**Scientist:** The target is the copper homeostasis protein CutC homolog from Fructilactobacillus.

Target sequence: MTIIEPMVSKFREVPVELENAKVKIAIEQEMMTPSRGFIAEACKYAHEKKRSLDVLISSNNDTNTFNDSEIKIMEDDLFQCQELGVDGVIIGAHKIDLEAMETLMAAAGGMQLYFSPAFDHIIEKDWTDALNWIDNNNFAGVVASTRLDHLNEKMKNYQNLQLIPFTETKDELEKLQSSIKPTIIINKK

Starting minibinder: GVIFRLRFFRFGINVLVYITEDGRIFVYPLDPDAELTEEERRRIIERFLANYRRYVALERRRRRR

Co-folded model of the target and the binder:
Amino acid sequence: MTIIEPMVSKFREVPVELENAKVKIAIEQEMMTPSRGFIAEACKYAHEKKRSLDVLISSNNDTNTFNDSEIKIMEDDLFQCQELGVDGVIIGAHKIDLEAMETLMAAAGGMQLYFSPAFDHIIEKDWTDALNWIDNNNFAGVVASTRLDHLNEKMKNYQNLQLIPFTETKDELEKLQSSIKPTIIINKK
Amino acid sequence: GVIFRLRFFRFGINVLVYITEDGRIFVYPLDPDAELTEEERRRIIERFLANYRRYVALERRRRRR
Repeated sequence: MTIIEPMVSKFREVPVELENAKVKIAIEQEMMTPSRGFIAEACKYAHEKKRSLDVLISSNNDTNTFNDSEIKIMEDDLFQCQELGVDGVIIGAHKIDLEAMETLMAAAGGMQLYFSPAFDHIIEKDWTDALNWIDNNNFAGVVASTRLDHLNEKMKNYQNLQLIPFTETKDELEKLQSSIKPTIIINKK
Repeated sequence: GVIFRLRFFRFGINVLVYITEDGRIFVYPLDPDAELTEEERRRIIERFLANYRRYVALERRRRRR
């Protein structure tokens, strides 16, 4: 049975989507880190309903690479999420800079880590190196929207790492539930 | 008192896991109909402990200054 995790961009959608969410909800703002106030209130509402909250962490929405200042912004966003009691964060980069990612993972502290849809930009020949690194660093899953059949087969080698399809359309949502049958799908609203 | 807690979904079950100052770990299913095998419970605790270690490492860095 596939669980649907709605991903919303406006706080007023949070109470509405929590009526339907069985497990958790995700939030973002223009595919970047939401404001502190949005995170705080979403976390409060989700926890009152016994749901968990995932937050997208990104300092730009144009590329899946980040300069030093953008990494620093994301580090501070992670500290805020931890302070506010966020359960998980969705974070990642097209090119895995090991030092930068170690800084971000350290800032995430005890929160669950999910690799972001930036994974869609990693070419298949690089998947083994990327997935090995992701698995070895205790990520709980990879969020992706492209090449899902191939990625699903590849990730069968990673027993502790979930594939989390990311989709915006009802047609794809229904197709995924019958084809690769993932445990959970993020549905961007 | 509780020193660290985590809510997450695994094995089709939504759980709250926490650790107290005396080192005991509690797994609390948030779904009323949830059933956990002993193996599933053990693997949930393993996931929780991985996150807890990262939490402890961060807290130690904050205290060194």

All structures and binding effects here come from computation, not measurement.

What is the verdict on methionine in place of the binder's Phe8?

**Colleague:** Beneficial, by prediction. On the binder's first strand, phenylalanine rests against target Gln112, which methionine only grazes. The gain may come from adjustments elsewhere, such as binder Asn51 hydrogen-bonding to the backbone of target Met111, though other contacts are lost. This becomes the working design.

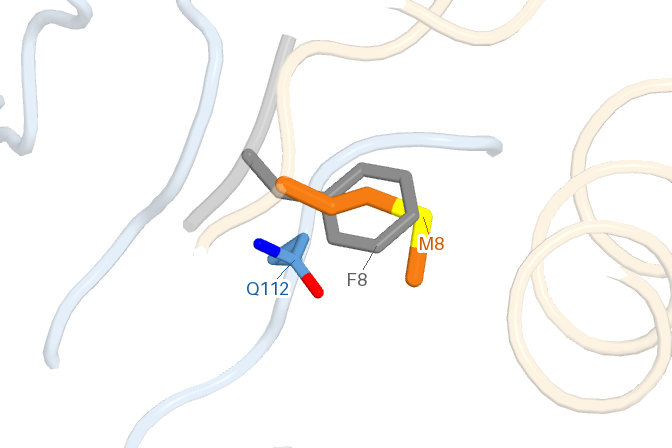
Methionine (orange) in place of Phe8 (gray), beside target Gln112 (blue). These views use one predicted model apiece and draw its polar contacts as dashes; the discussion ignores those that don't recur across predictions.

**Scientist:** Do tyrosine in place of Arg7, alanine in place of Glu21 and leucine in place of Arg62 tighten or loosen the modelled complex?

**Colleague:** They tighten it, and all three carry forward. Position 7 trades a salt bridge with target Asp87 for packing against target Val23 and Lys24. On the binder's helix, Leu62 settles against target Phe79, a hydrophobic partner that arginine hardly reached. Loop position 21 makes no lasting contact either way. No single mutation can take the credit.

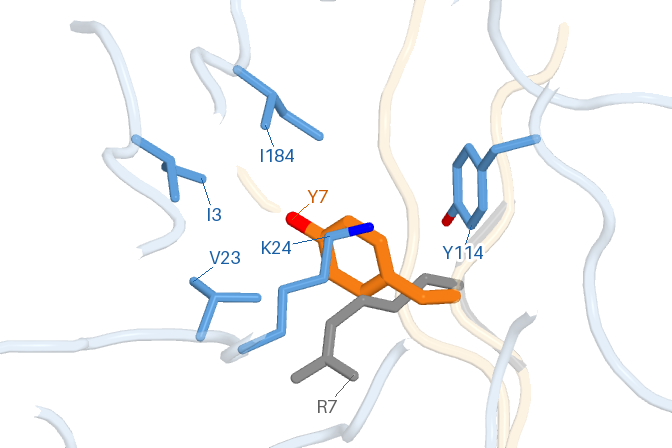
Tyrosine in place of Arg7, with target Val23, Lys24 and Tyr114.

**Scientist:** Is binding better with valine in place of Phe9, threonine in place of Asn51 and isoleucine in place of Leu62?

**Colleague:** No, it is predicted to be worse. Strand position 9 moves its packing from target Asn160, Leu161 and Gln162 to Ile3 and Ile184. On the helix, Thr51 stays against target Gly110, but Ile62 loses target Phe79. This round cannot separate their effects.

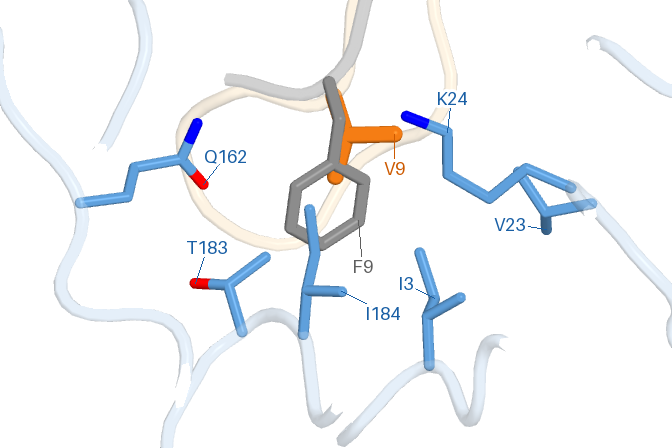
Valine in place of Phe9, with target Ile3, Gln162 and Ile184.

**Scientist:** Do we lose affinity with serine in place of Arg5, serine in place of Gly12 and threonine in place of Glu59?

**Colleague:** Yes, predicted affinity falls sharply. Strand residue Ser5 meets target Lys50, loop residue Ser12 still bonds to target Gln159, and helix position 59 loses its faint contact with target Gln82. The binder also shifts, pulling its helix off target Phe79 and Gln82, which may explain the drop.

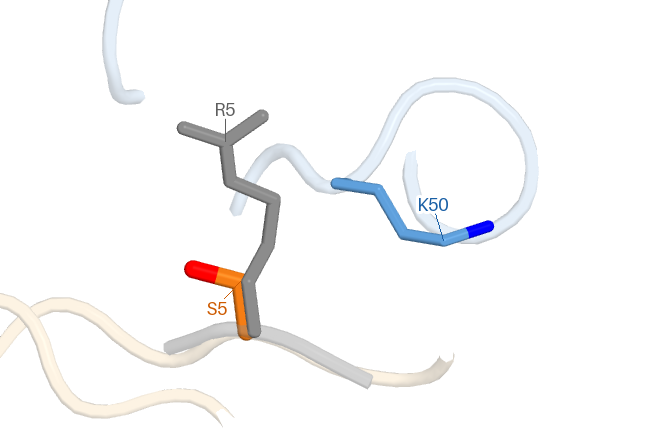
Serine in place of Arg5, with target Lys50.

**Scientist:** What is the verdict on glutamate in place of Phe9?

**Colleague:** Neutral in the model, so it is not kept. Glutamate touches target Ile3 and hydrogen-bonds to target Gln162, perhaps compensating for the ring's lost packing.

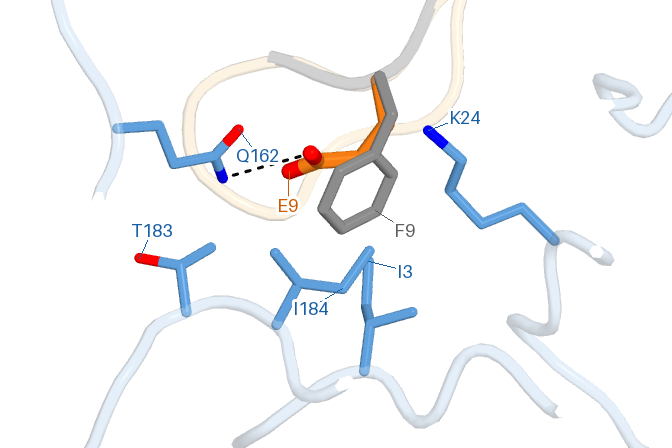
Glutamate in place of Phe9, with target Ile3 and Gln162.

**Scientist:** Does valine in place of Ile25 tighten or loosen the complex?

**Colleague:** Neither; modelled binding is essentially unchanged, and Ile25 stays. This third-strand position has no lasting target contact with either side chain.

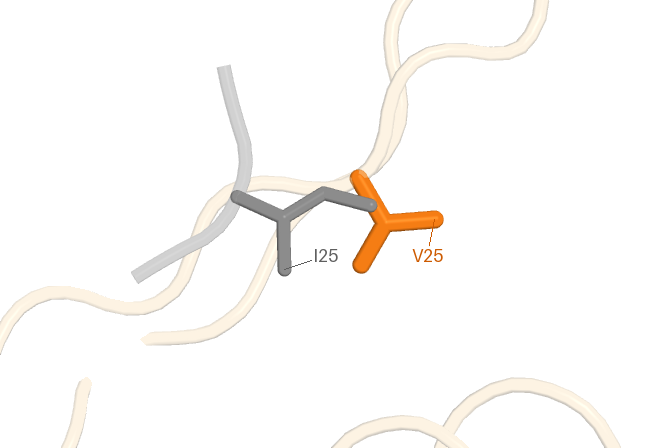
Valine in place of Ile25, with no target residue nearby.

**Scientist:** Is binding better with glutamate in place of Ala57?

**Colleague:** No, it is expected to be about the same, so Ala57 stays. Neither residue engages the target from this helix position.

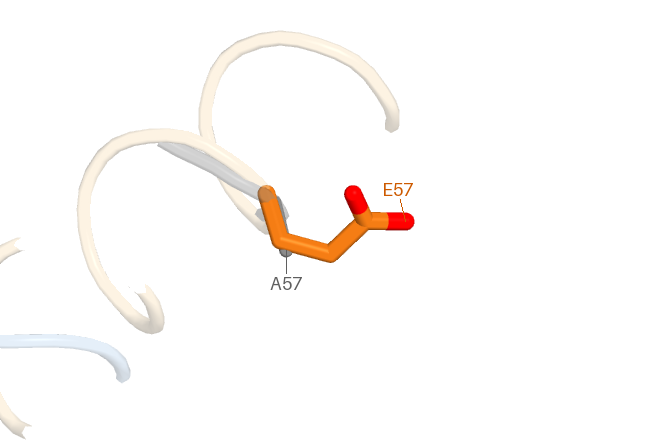
Glutamate in place of Ala57, with no target residue nearby.

**Scientist:** Do we lose affinity with tyrosine in place of Leu58, alanine in place of Glu59 and glutamine in place of Arg65?

**Colleague:** Yes, computed affinity falls a long way. Leu58 nestles against target Phe79, Gln82 and Gly109, whereas tyrosine keeps Phe79 and reaches Glu75, Ala106 and Ala107. The other mutations remove only faint contacts. The larger ring may fit poorly despite its hydrogen bond to Glu75, but losing binder Glu59 could also matter.

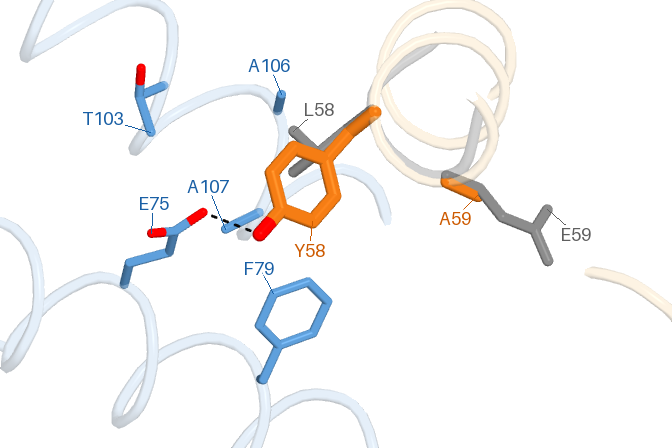
Tyrosine in place of Leu58 and alanine in place of Glu59, with target Glu75, Phe79 and Ala107.

**Scientist:** And the verdict on glutamine in place of Arg54?

**Colleague:** Predicted neutral, and not adopted. This helix position loses its hydrogen bond to the backbone of target Gly109 but still lies against that residue, suggesting the bond is dispensable.

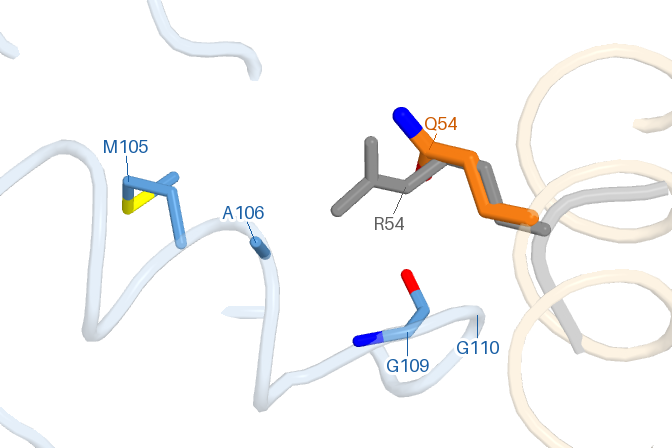
Glutamine in place of Arg54, with target Gly109 and Gly110.

**Scientist:** Does valine in place of Phe9, on its own, tighten or loosen the complex?

**Colleague:** It loosens the modelled complex. Valine touches target Lys24 and Ile184 but leaves the stretch from Asn160 to Gln162. Phenylalanine and glutamate both reach target Gln162, so valine's side chain may be too short.

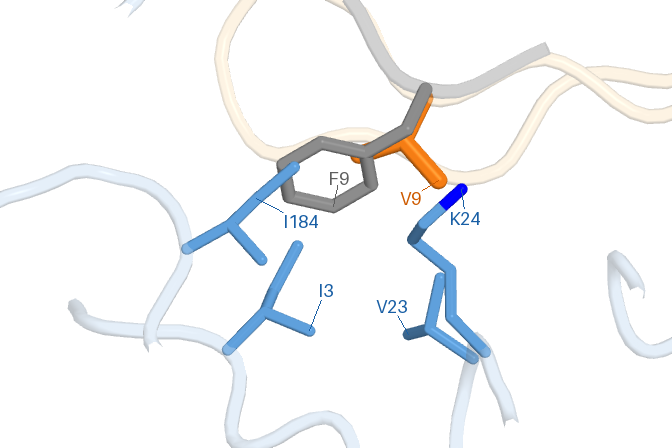
Valine in place of Phe9, with target Lys24 and Ile184.

**Scientist:** Is binding better with asparagine in place of Met8, methionine in place of Arg54 and valine in place of Glu59?

**Colleague:** No, the prediction is far worse. Previously, Arg54 bonded to target Gly109, while Met8 and Glu59 brushed target Gln112 and Gln82. The variant cannot be placed reliably on the target, so its contacts offer no explanation.

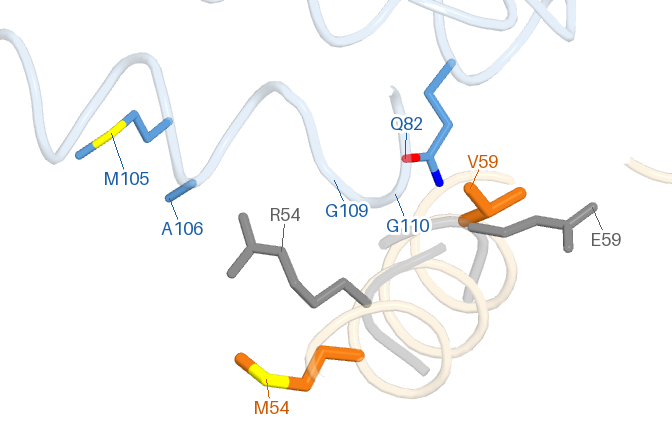
Methionine in place of Arg54 and valine in place of Glu59, with target Gln82 and Gly109.

**Scientist:** If we put glutamate in place of Arg10, do we lose affinity?

**Colleague:** No, predicted affinity holds, though the working design keeps arginine. This strand position swaps packing against target Asn160 for a hydrogen bond to target Gln112. Gains and losses elsewhere appear to balance.

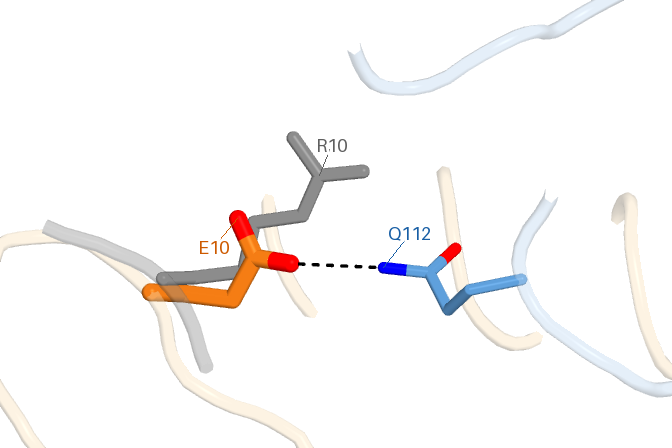
Glutamate in place of Arg10, with target Gln112.

**Scientist:** What is the verdict on tyrosine in place of Glu59?

**Colleague:** Strongly detrimental in the model. Glutamate only skims target Gln82, and tyrosine finds no stable partner. So small a contact change does not explain so large a loss.

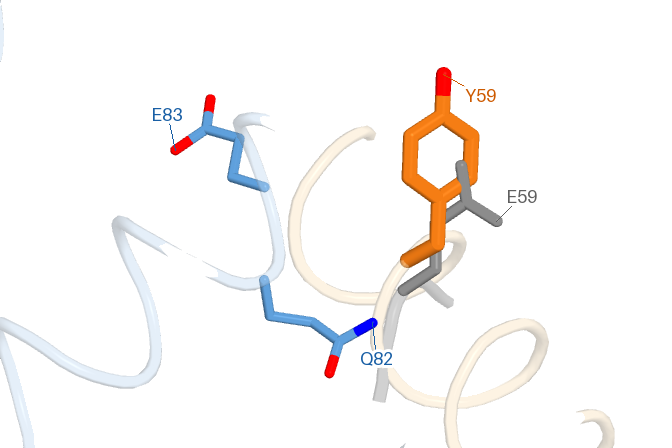
Tyrosine in place of Glu59, with target Gln82 and Glu83.

**Scientist:** Does asparagine in place of Phe4 tighten or loosen the complex?

**Colleague:** It greatly loosens the predicted complex, leaving the binder's placement uncertain. Phe4, on the first strand, lies against target Gly110. Glycine leaves its backbone open to a flat ring, and a small polar side chain probably cannot cover that surface.

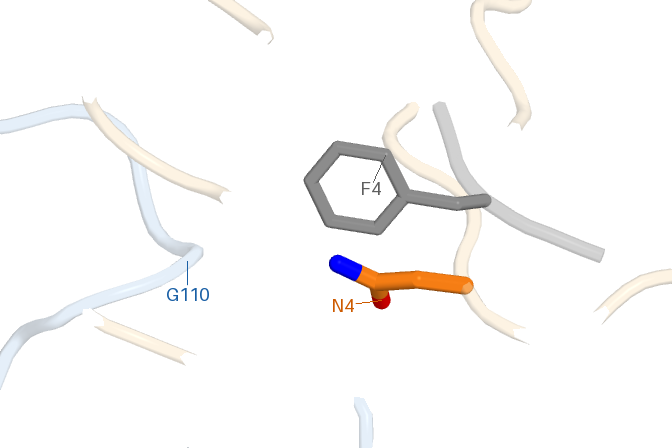
Asparagine in place of Phe4, with target Gly110.

**Scientist:** Is binding better with glutamate in place of Phe9, proline in place of Asn14 and methionine in place of Glu59?

**Colleague:** Yes, it is predicted to be better, and all three join the working design. On the second strand, position 14 gives up its hydrogen bond to target Gln162 and sets proline's nonpolar ring against target Val23. Glu9 now bonds to Gln162 and touches target Val23 and Ile184. Met59, like glutamate, just brushes target Gln82. Glu9 alone was neutral, so the gain presumably involves the other mutations or the combination.

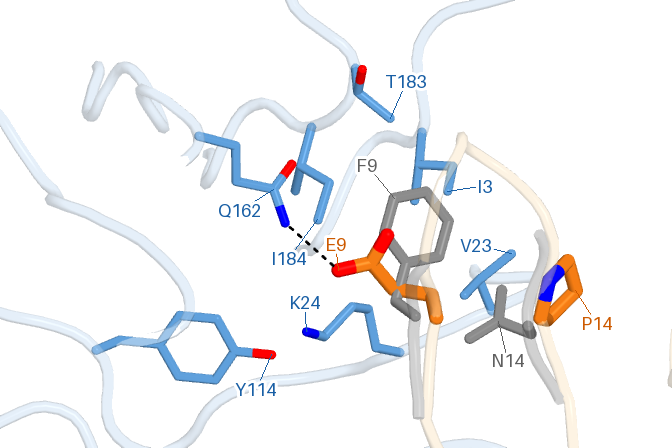
Glutamate in place of Phe9 and proline in place of Asn14, with target Val23, Gln162 and Ile184.

**Scientist:** Which design is best overall?

**Colleague:** That one, predicted to bind far better than the start. It carries Tyr7, Met8, Glu9, Pro14, Ala21, Met59 and Leu62.

Final sequence: GVIFRLYMERFGIPVLVYITADGRIFVYPLDPDAELTEEERRRIIERFLANYRRYVALMRRLRRR

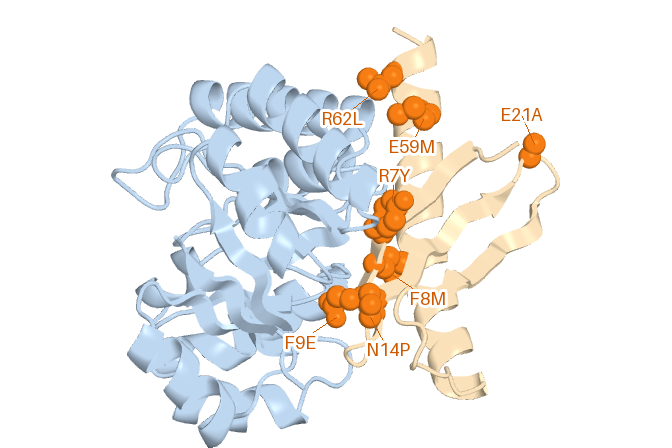
The final complex, with the target pale blue, the binder pale orange and mutated side chains as orange spheres.

**Scientist:** What does this target want from a binder?

**Colleague:** On the binder's strands, the predictions favor phenylalanine at 4 over target Gly110, methionine at 8 by target Gln112, and a side chain at 9 long enough to reach target Gln162. Tyr7, which ends up against target His47 and Asp87, and Pro14, against target Val23, are supported only in combinations.

On the helix, they favor leucines at 58 and 62 against target Phe79, though neither was varied alone. Binder Arg43, Arg47, Asn51 and Arg54 supply hydrogen bonds to target loops, with glutamine tolerated at 54.

They argue against asparagine at 4 and valine at 9, and for caution at 59. Glutamate or methionine is acceptable there, while tyrosine alone, and every combination containing threonine, alanine or valine at that position, is predicted to bind far worse.